# Side-chain preferences of a minibinder against a DUF6457 domain-containing protein

## The starting interface

The starting design is a 90-residue minibinder that rests three helices against a largely helical surface of its target, a DUF6457 domain-containing protein. Structures and effects alike are computational: every verdict comes from a prediction of the complex, and none from an assay.

Target sequence: MLEEWIDAVCLELGLERREIDRDLVLDLARDVAHGVARPGAPLTTYLLGLAVGRGTPARDAAARLTEMAEGWRPDGDRTREAGEPGERD

Starting design: SYEGMTPKEKAAEMLAESIVDTSLMLFYFAGIVLANGTNKMRVNAKKLVEAILKSLQGIKTDSDDVKVARDVTIDIAKLIISIIEAKLAQ

Computed backbone of the complex, before any changes:
């Protein structure tokens, strides 16, 4: 049912199914969960869809959102408290 | 992590994860349809988001991570339904 609806949307809007596959969406969701916060993934996939619907190529929009997520809370840096000045991860 | 779970608990956790992943895909296409779809497509999107909302609300879990994912995904589903309703009212 969902897959059939996705196929119909792609056909109607002229979207190539291969460009907007499950891996692209779920990889972005994983990047957001790691770089920002786990609960951010559902909102981000919706926002990606808005951007794509407005004409931003899916790979470009996903790459921008991944870059934002990675810069939001860089691994090890933003989670450090002021009272823990020792080792950095 | 499925460590320490019975086979029944593992199956329930896998189902919850599948429902959440399906929701993420649905939300992506709902965003596309909201921005660039017809109102007929938006009505269909709303029906699908309503169906996944019921599935999300049925998730039973003791995992804190899954509870958070479920609850936030429920909130976003409700937001999307509200946005679609507003668009259809225009």
């Amino acid at each position: 049912m969902l897959e059939e609806w996705i196929d119909a949307v792609c056909l109607e809007l002229g979207l190539e199914r291969r460009e907007i596959d499950r891996d692209l969406v779920l990889d972005l969701a994983r990047d957001v969960a790691h770089g920002v916060a786990r609960p951010g993934a559902p909102l981000t996939t919706y926002l990606l869809g808005l951007a794509v619907g407005r004409g931003t190529p899916a790979r470009d929009a996903a790459a921008r959102l991944t870059e934002m997520a990675e810069g939001w809370r860089p691994d090890g840096d933003r989670t450090r408290e002021a009272g823990e000045p020792g080792e950095r991860d | 992590s499925y460590e320490g779970m019975t086979p029944k608990e593992k199956a329930a956790e896998m189902l919850a994860e599948s429902i959440v992943d399906t929701s993420l895909m649905l939300f992506y296409f709902a965003g596309i349809v909201l921005a660039n779809g017809t109102n007929k497509m938006r009505v269909n999107a709303k029906k699908l988001v309503e169906a996944i909302l019921k599935s999300l609300q049925g998730i039973k879990t003791d995992s804190d991570d899954v509870k958070v994912a479920r609850d936030v995904t429920i909130d976003i589903a409700k937001l999307i339904i509200s946005i679609i309703e507003a668009k259809l009212a225009q």

Binder helix 1 runs through the middle of the site. Its L24 and F27 lie by target P42, its Y28 and I32 cover target G49 and V52, and its F29 sits among target W5, I6, C10 and I20. On one flank, helix 2 meets target W5, V9, E12 and L13. On the other, helix 3 follows target P39, P42, L43 and Y46.

Each variant is compared with the template, the best design up to that point. Changes are always to the binder, and target residues are identified as such.

## Helices 1 and 3 along the hydrophobic face

The first variant, A35E, is predicted to be neutral. Near the end of helix 1, alanine touches target L50 and G53, and glutamate keeps both while adding a salt bridge to target R54. The ion pair may only repay the cost of partly desolvating the charges. The starting design remains the template.

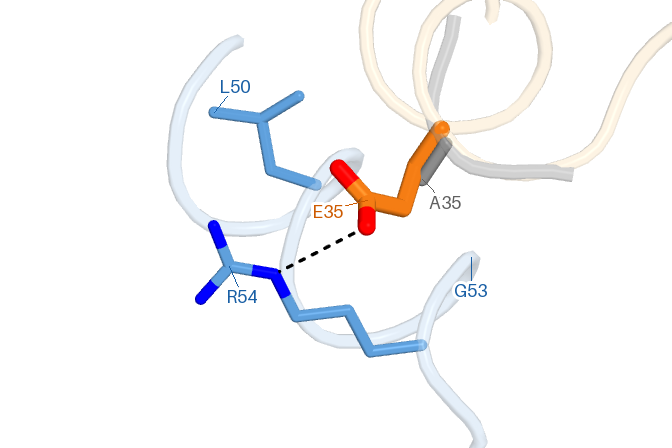
A35E beside target L50, G53 and R54, with the old side chain in gray, the new one in orange and target residues in blue. Here and below, any dashes link polar atoms that lie close in one sampled model; the discussion ignores those that don't recur across predictions.

F29M, in helix 1, gives a better predicted binder and becomes the template. Methionine keeps the contact with target I20 but exchanges target W5, I6 and C10 for V9 and L15. Elsewhere, binder V33, L34 and L48 gain contacts with target L15, L50 and E12, respectively. A flexible aliphatic chain probably fits this hydrophobic patch more easily than a rigid ring, letting its neighbours settle closer.

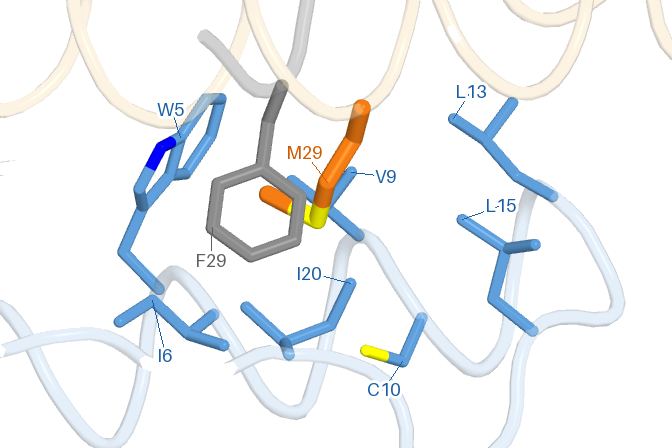
F29M among target W5, I6, V9, C10, L15 and I20.

On helix 3, I76T is predicted to be harmless, and the template keeps isoleucine. Both side chains touch target P42 and L43. Threonine is smaller and more polar, but its similar branched shape appears sufficient in this setting.

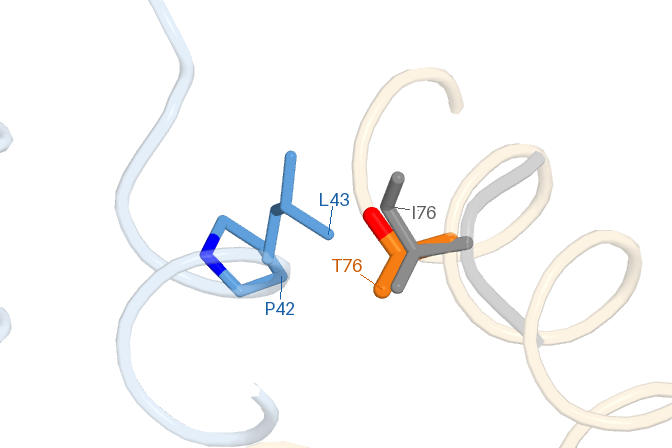
I76T next to target P42 and L43.

The helix 1 change I32Q is predicted to be neutral and is not retained. Glutamine lies over target G49 and V52 as isoleucine does, and binder V68 picks up target P39. The hydrogen bond from position 32 to target G49 also survives. It joins the two backbones, which may help explain why the side chain matters little.

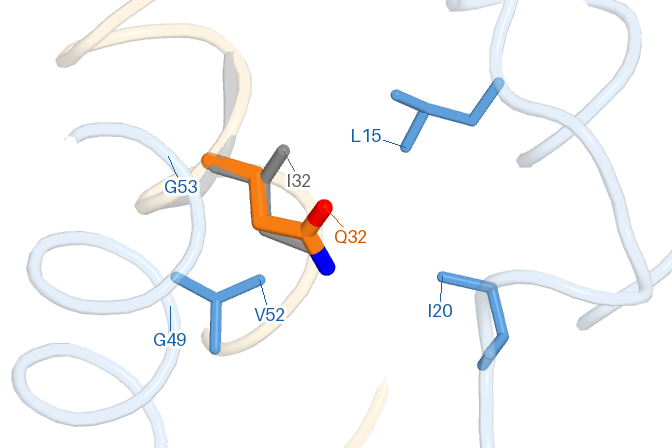
I32Q with target G49, V52 and nearby residues.

A69L, in helix 3, is predicted to be strongly beneficial and joins F29M in the template. Alanine has no consistent partner, whereas leucine reaches target R38. Binder E17 also forms a salt bridge with that arginine, and binder T73 replaces V72 against target P42. The longer side chain plausibly fills unused space against the aliphatic stem of the arginine, extending the interface along a target loop.

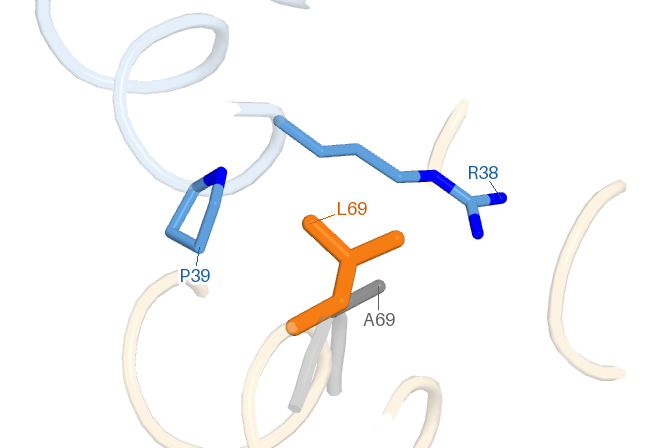
A69L beside target R38 and P39.

## The flanking helices

V72S yields a poorer predicted binder, so valine stays. Either residue at this helix 3 position touches target P39. Across the interface, binder M29 trades target I6 for W5, binder L26 leaves target V9, and binder T22 loses a backbone hydrogen bond to target W5. A small hydroxyl-bearing side chain probably covers the nonpolar proline ring less well than valine does.

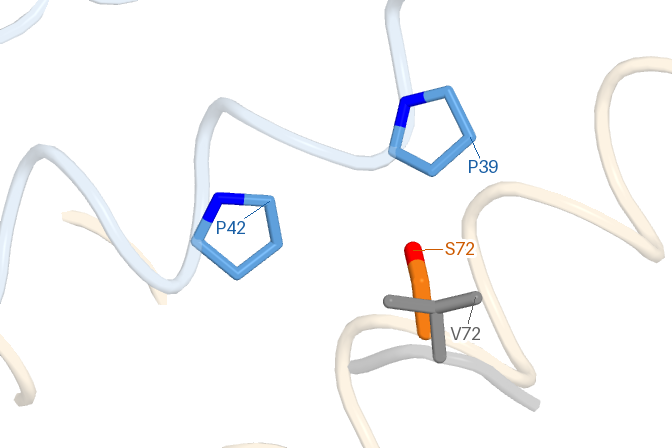
V72S near target P39 and P42.

In helix 2, I52H is predicted to be harmless, though it is not adopted. Isoleucine touches target W5 in the template, while histidine makes no lasting contact. The T22 hydrogen bond is lost too, as are the contacts of binder M25 with target L2 and binder L26 with target V9. These interactions near the target's N-terminus seem to contribute little.

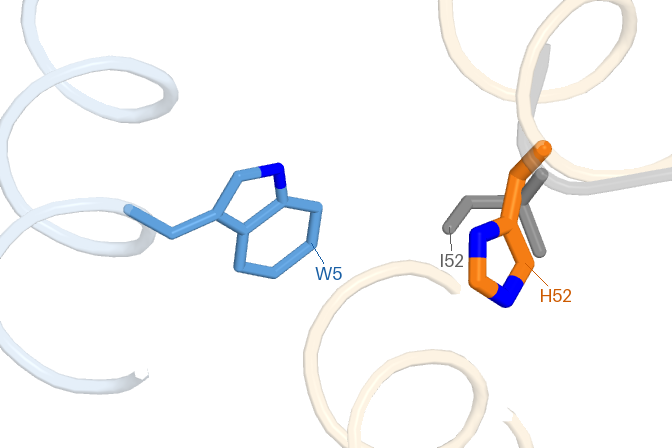
I52H and target W5.

The helix 3 variant I80Y is predicted to be highly deleterious and is discarded. Tyrosine still meets target Y46, the partner of the isoleucine, but binder I83 no longer does. The bulky ring may fit poorly in a space suited to a compact aliphatic group.

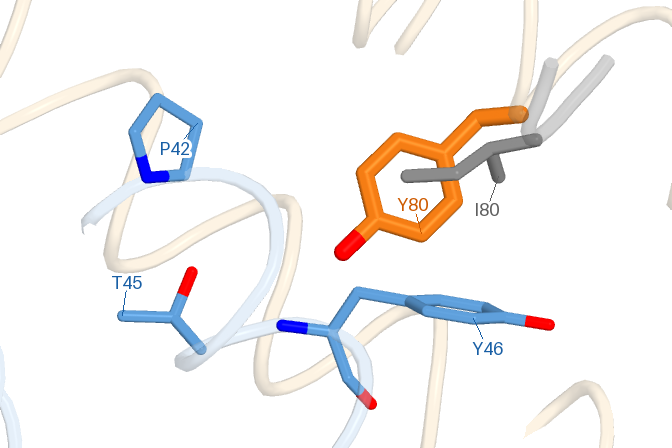
I80Y with target P42, T45 and Y46.

I80F makes a much poorer predicted binder and is likewise set aside. The contact with target Y46 persists and no others change, so contacts alone do not explain the result. Because phenylalanine lacks the hydroxyl of tyrosine, the ring they share is the likelier problem.

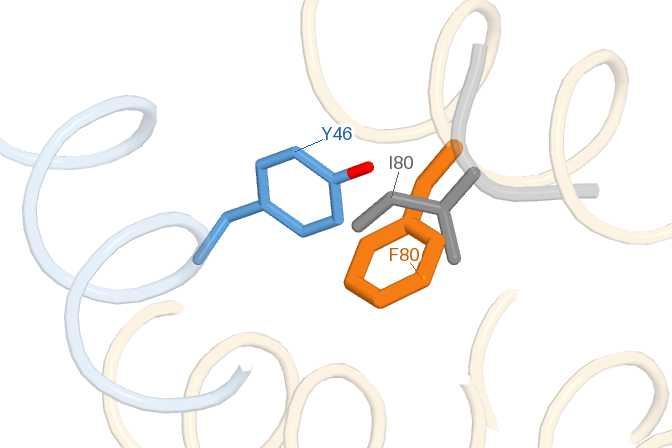
I80F against target Y46.

I76T, now made on the template containing L69, is predicted to be very harmful and is rejected. Threonine keeps target P42 but lets go of target L43. The E17 salt bridge and T22 hydrogen bond disappear, along with the contact between binder L24 and target A41. Since the same change is neutral before A69L, the leucine may seat helix 3 in a way that depends more on the nonpolar bulk of I76.

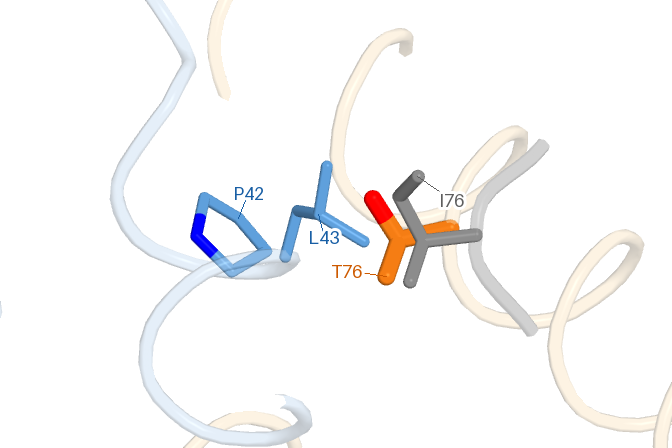
I76T beside target P42 and L43.

## Helix 1 and the adjoining face of helix 3

For T22I, in helix 1, the predicted effect is neutral, and the template is unchanged. Isoleucine stays against target W5 without the backbone hydrogen bond. Binder L69 gains target P42, while binder L26 and M29 lose target V9 and I6, respectively. As with I52H, the hydrogen bond looks dispensable.

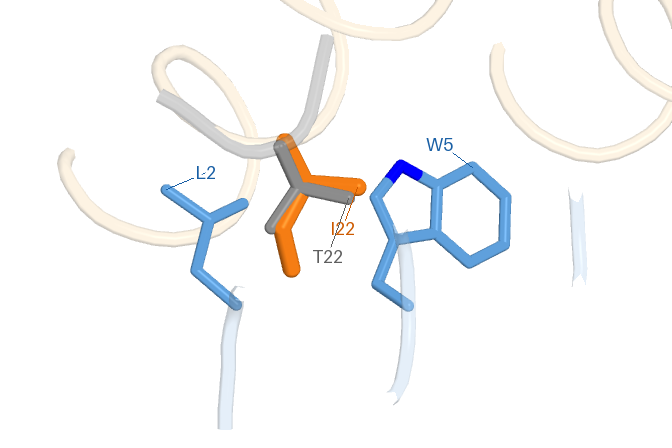
T22I near target L2 and W5.

Further along the helix, V33R is predicted to be harmless but is not carried forward. Arginine preserves valine's contacts with target L13 and L15 and hydrogen-bonds to the backbone of target L13 and G14. Binder N36 also bonds to the backbone of target G53. The arginine stem can apparently stand in for valine, although the added polar contacts bring no clear advantage.

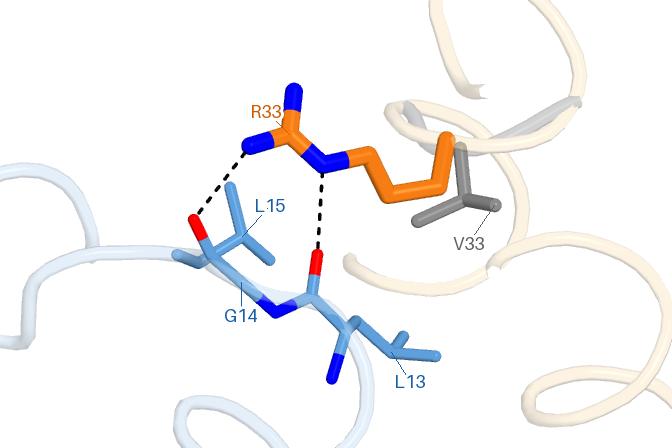
V33R alongside target L13, G14 and L15.

Back on helix 3, I80N is predicted to be deleterious, and isoleucine is kept. Asparagine remains in contact with target Y46, but binder L34 loses its hold on that ring. A polar amide is presumably an inferior partner for the aromatic surface, though it costs less than either aromatic replacement.

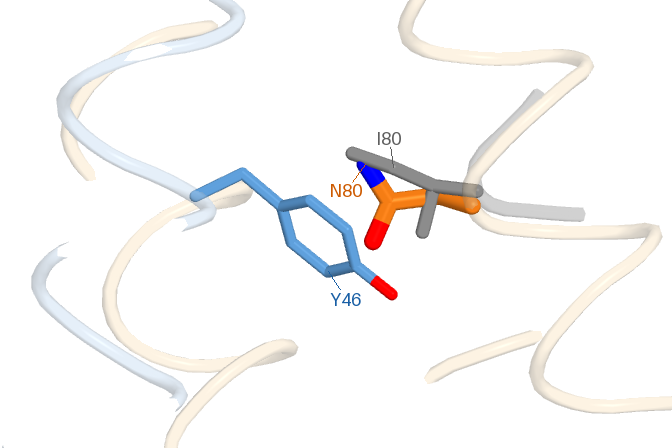
I80N next to target Y46.

I32R is neither a better nor a poorer predicted binder than the template, which stands. Arginine retains target G49 and V52, including the bond between backbones. It also reaches target I20 and forms a salt bridge with target E19 and a hydrogen bond to its backbone, while binder Y28 loses target V52. Together with I32Q, this suggests that several side chains with a nonpolar base serve equally well here.

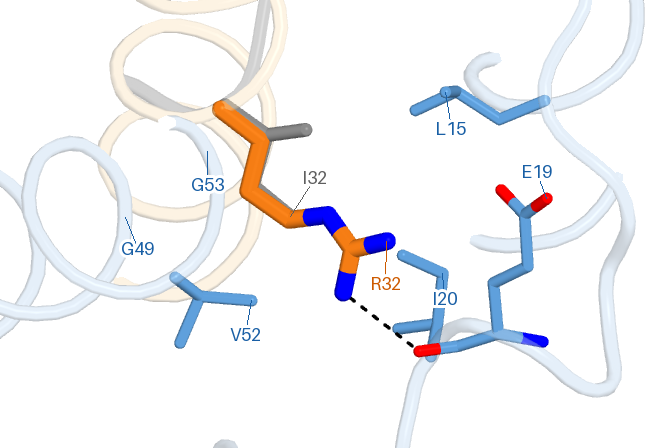
I32R with target E19, I20, G49 and V52.

E17A, earlier in helix 1, is predicted to be neutral and is not taken up. Alanine gives up the salt bridge to target R38 and makes no stable contact in its place. The benefit of A69L is therefore unlikely to rest on that ion pair, leaving the leucine's own packing as the more plausible source.

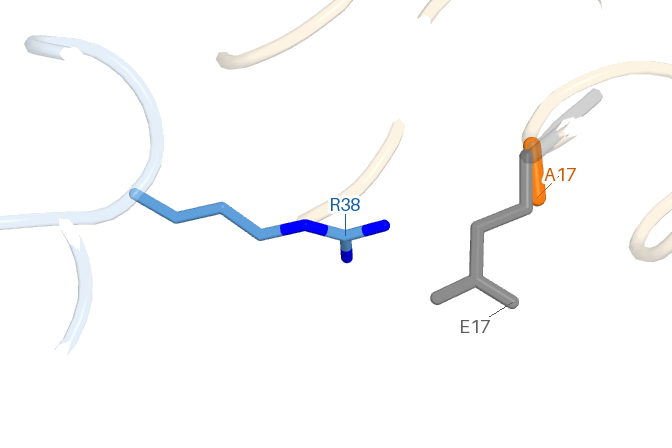
E17A and target R38.

The change M29L is predicted to be harmless, with methionine remaining in the template. Leucine holds target V9, L15 and I20 but not I6. The E17 salt bridge, the T22 hydrogen bond and the contact of binder M25 with target L2 also lapse. The patch seems to favor an aliphatic side chain, with no particular need for sulfur.

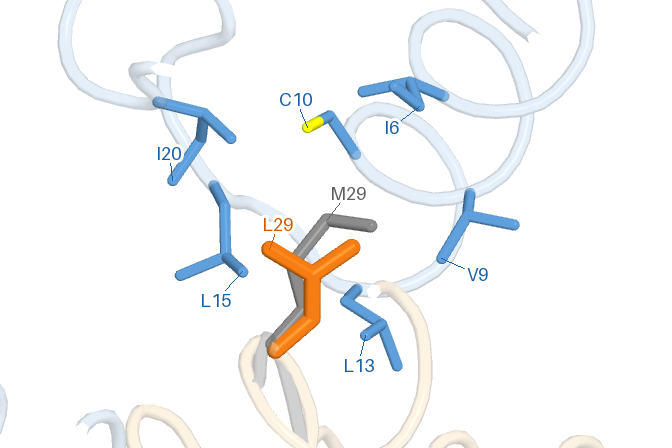
M29L among target I6, V9, L15 and I20.

L24S, in helix 1, is predicted to be helpful and enters the template. Serine relinquishes target A41 and P42 but keeps both the contact and the backbone hydrogen bond with target T45. Binder A16 and V20 now lean against target R38, while the three outlying interactions lost with M29L are lost again. Removing bulk may allow this stretch of helix to approach the target loop more closely.

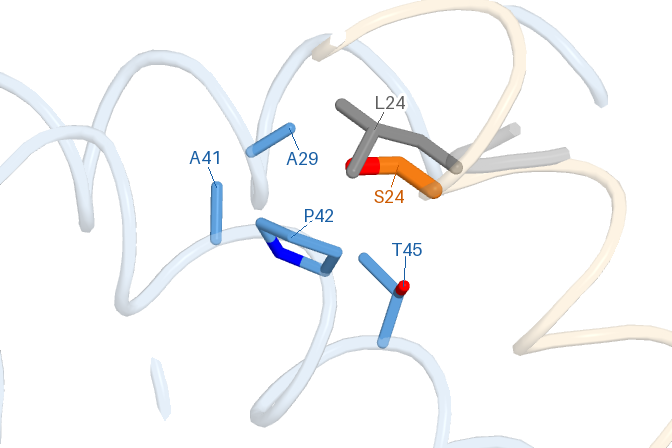
L24S with target A29, A41, P42 and T45.

With V33F, the design is a far poorer predicted binder, and valine is retained. Phenylalanine touches target L15 but no longer L13. Binder T22, Y28 and M29 lose target W5, I20 and L15, respectively, although binder N36 gains a hydrogen bond to the backbone of target G53. Arginine is tolerated here on the previous template, so the ring's width and rigidity are likelier causes than size alone.

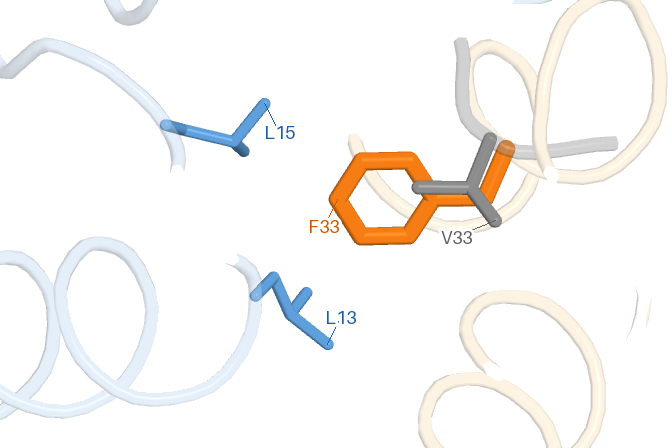
V33F beside target L13 and L15.

I76T, applied to the template containing S24, is predicted to be neutral and is not kept. Here isoleucine touches only target L43, threonine does the same, and binder S23 gains target P42. The change is thus harmless on two templates and very harmful on another. Threonine keeps target L43 in both harmless cases, which suggests, without proving, that this is the contact that matters.

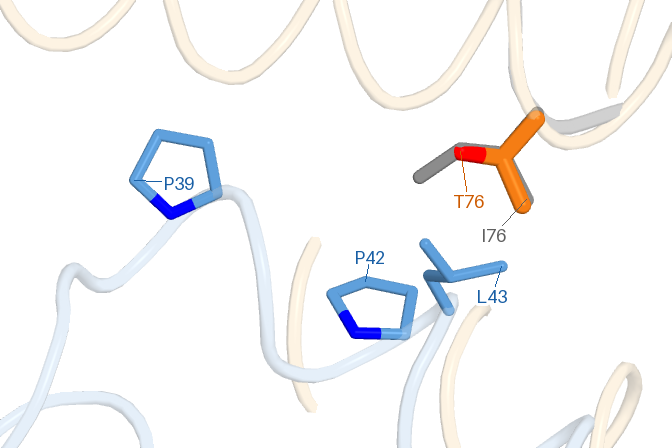
I76T near target P39, P42 and L43.

## The interface as a whole

The best design of the series carries F29M+A69L+L24S. It is a far better predicted binder than the starting design, and its interface is modelled with confidence.

Final design: SYEGMTPKEKAAEMLAESIVDTSSMLFYMAGIVLANGTNKMRVNAKKLVEAILKSLQGIKTDSDDVKVLRDVTIDIAKLIISIIEAKLAQ

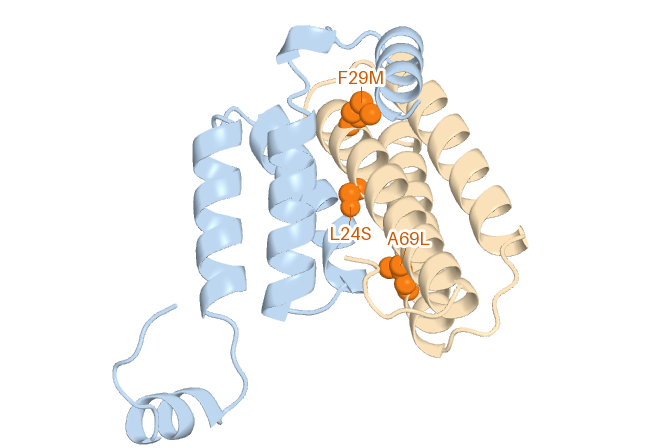
The whole final complex, with the target in pale blue, the binder in pale orange and the side chains changed by F29M+A69L+L24S as orange spheres.

The predictions favor a mainly hydrophobic interface centred on binder helix 1, where M25, F27 and Y28 lie against the target, although no variant tests them. Position 29 prefers methionine or leucine against target V9, L15 and I20. Position 24 does better with a small serine than with leucine beside target T45, and position 33 accepts valine or a flexible arginine against target L13 and L15.

On helix 3, the predictions favor aliphatic side chains: leucine at 69 against target R38 and P39, valine at 72 on target P39, and isoleucine at 80 on target Y46. Isoleucine is also the safer choice at 76, beside target L43, because tolerance of threonine depends on the surrounding sequence.

The changes to avoid are aromatic rings at binder positions 29, 33 and 80, and small polar residues at 72 and 80. Positions 17, 22, 32, 35 and 52 tolerate the replacements tried, and adding or removing a peripheral salt bridge leaves predicted binding about the same. In these models, the target chiefly rewards nonpolar side chains whose size and shape match the space available.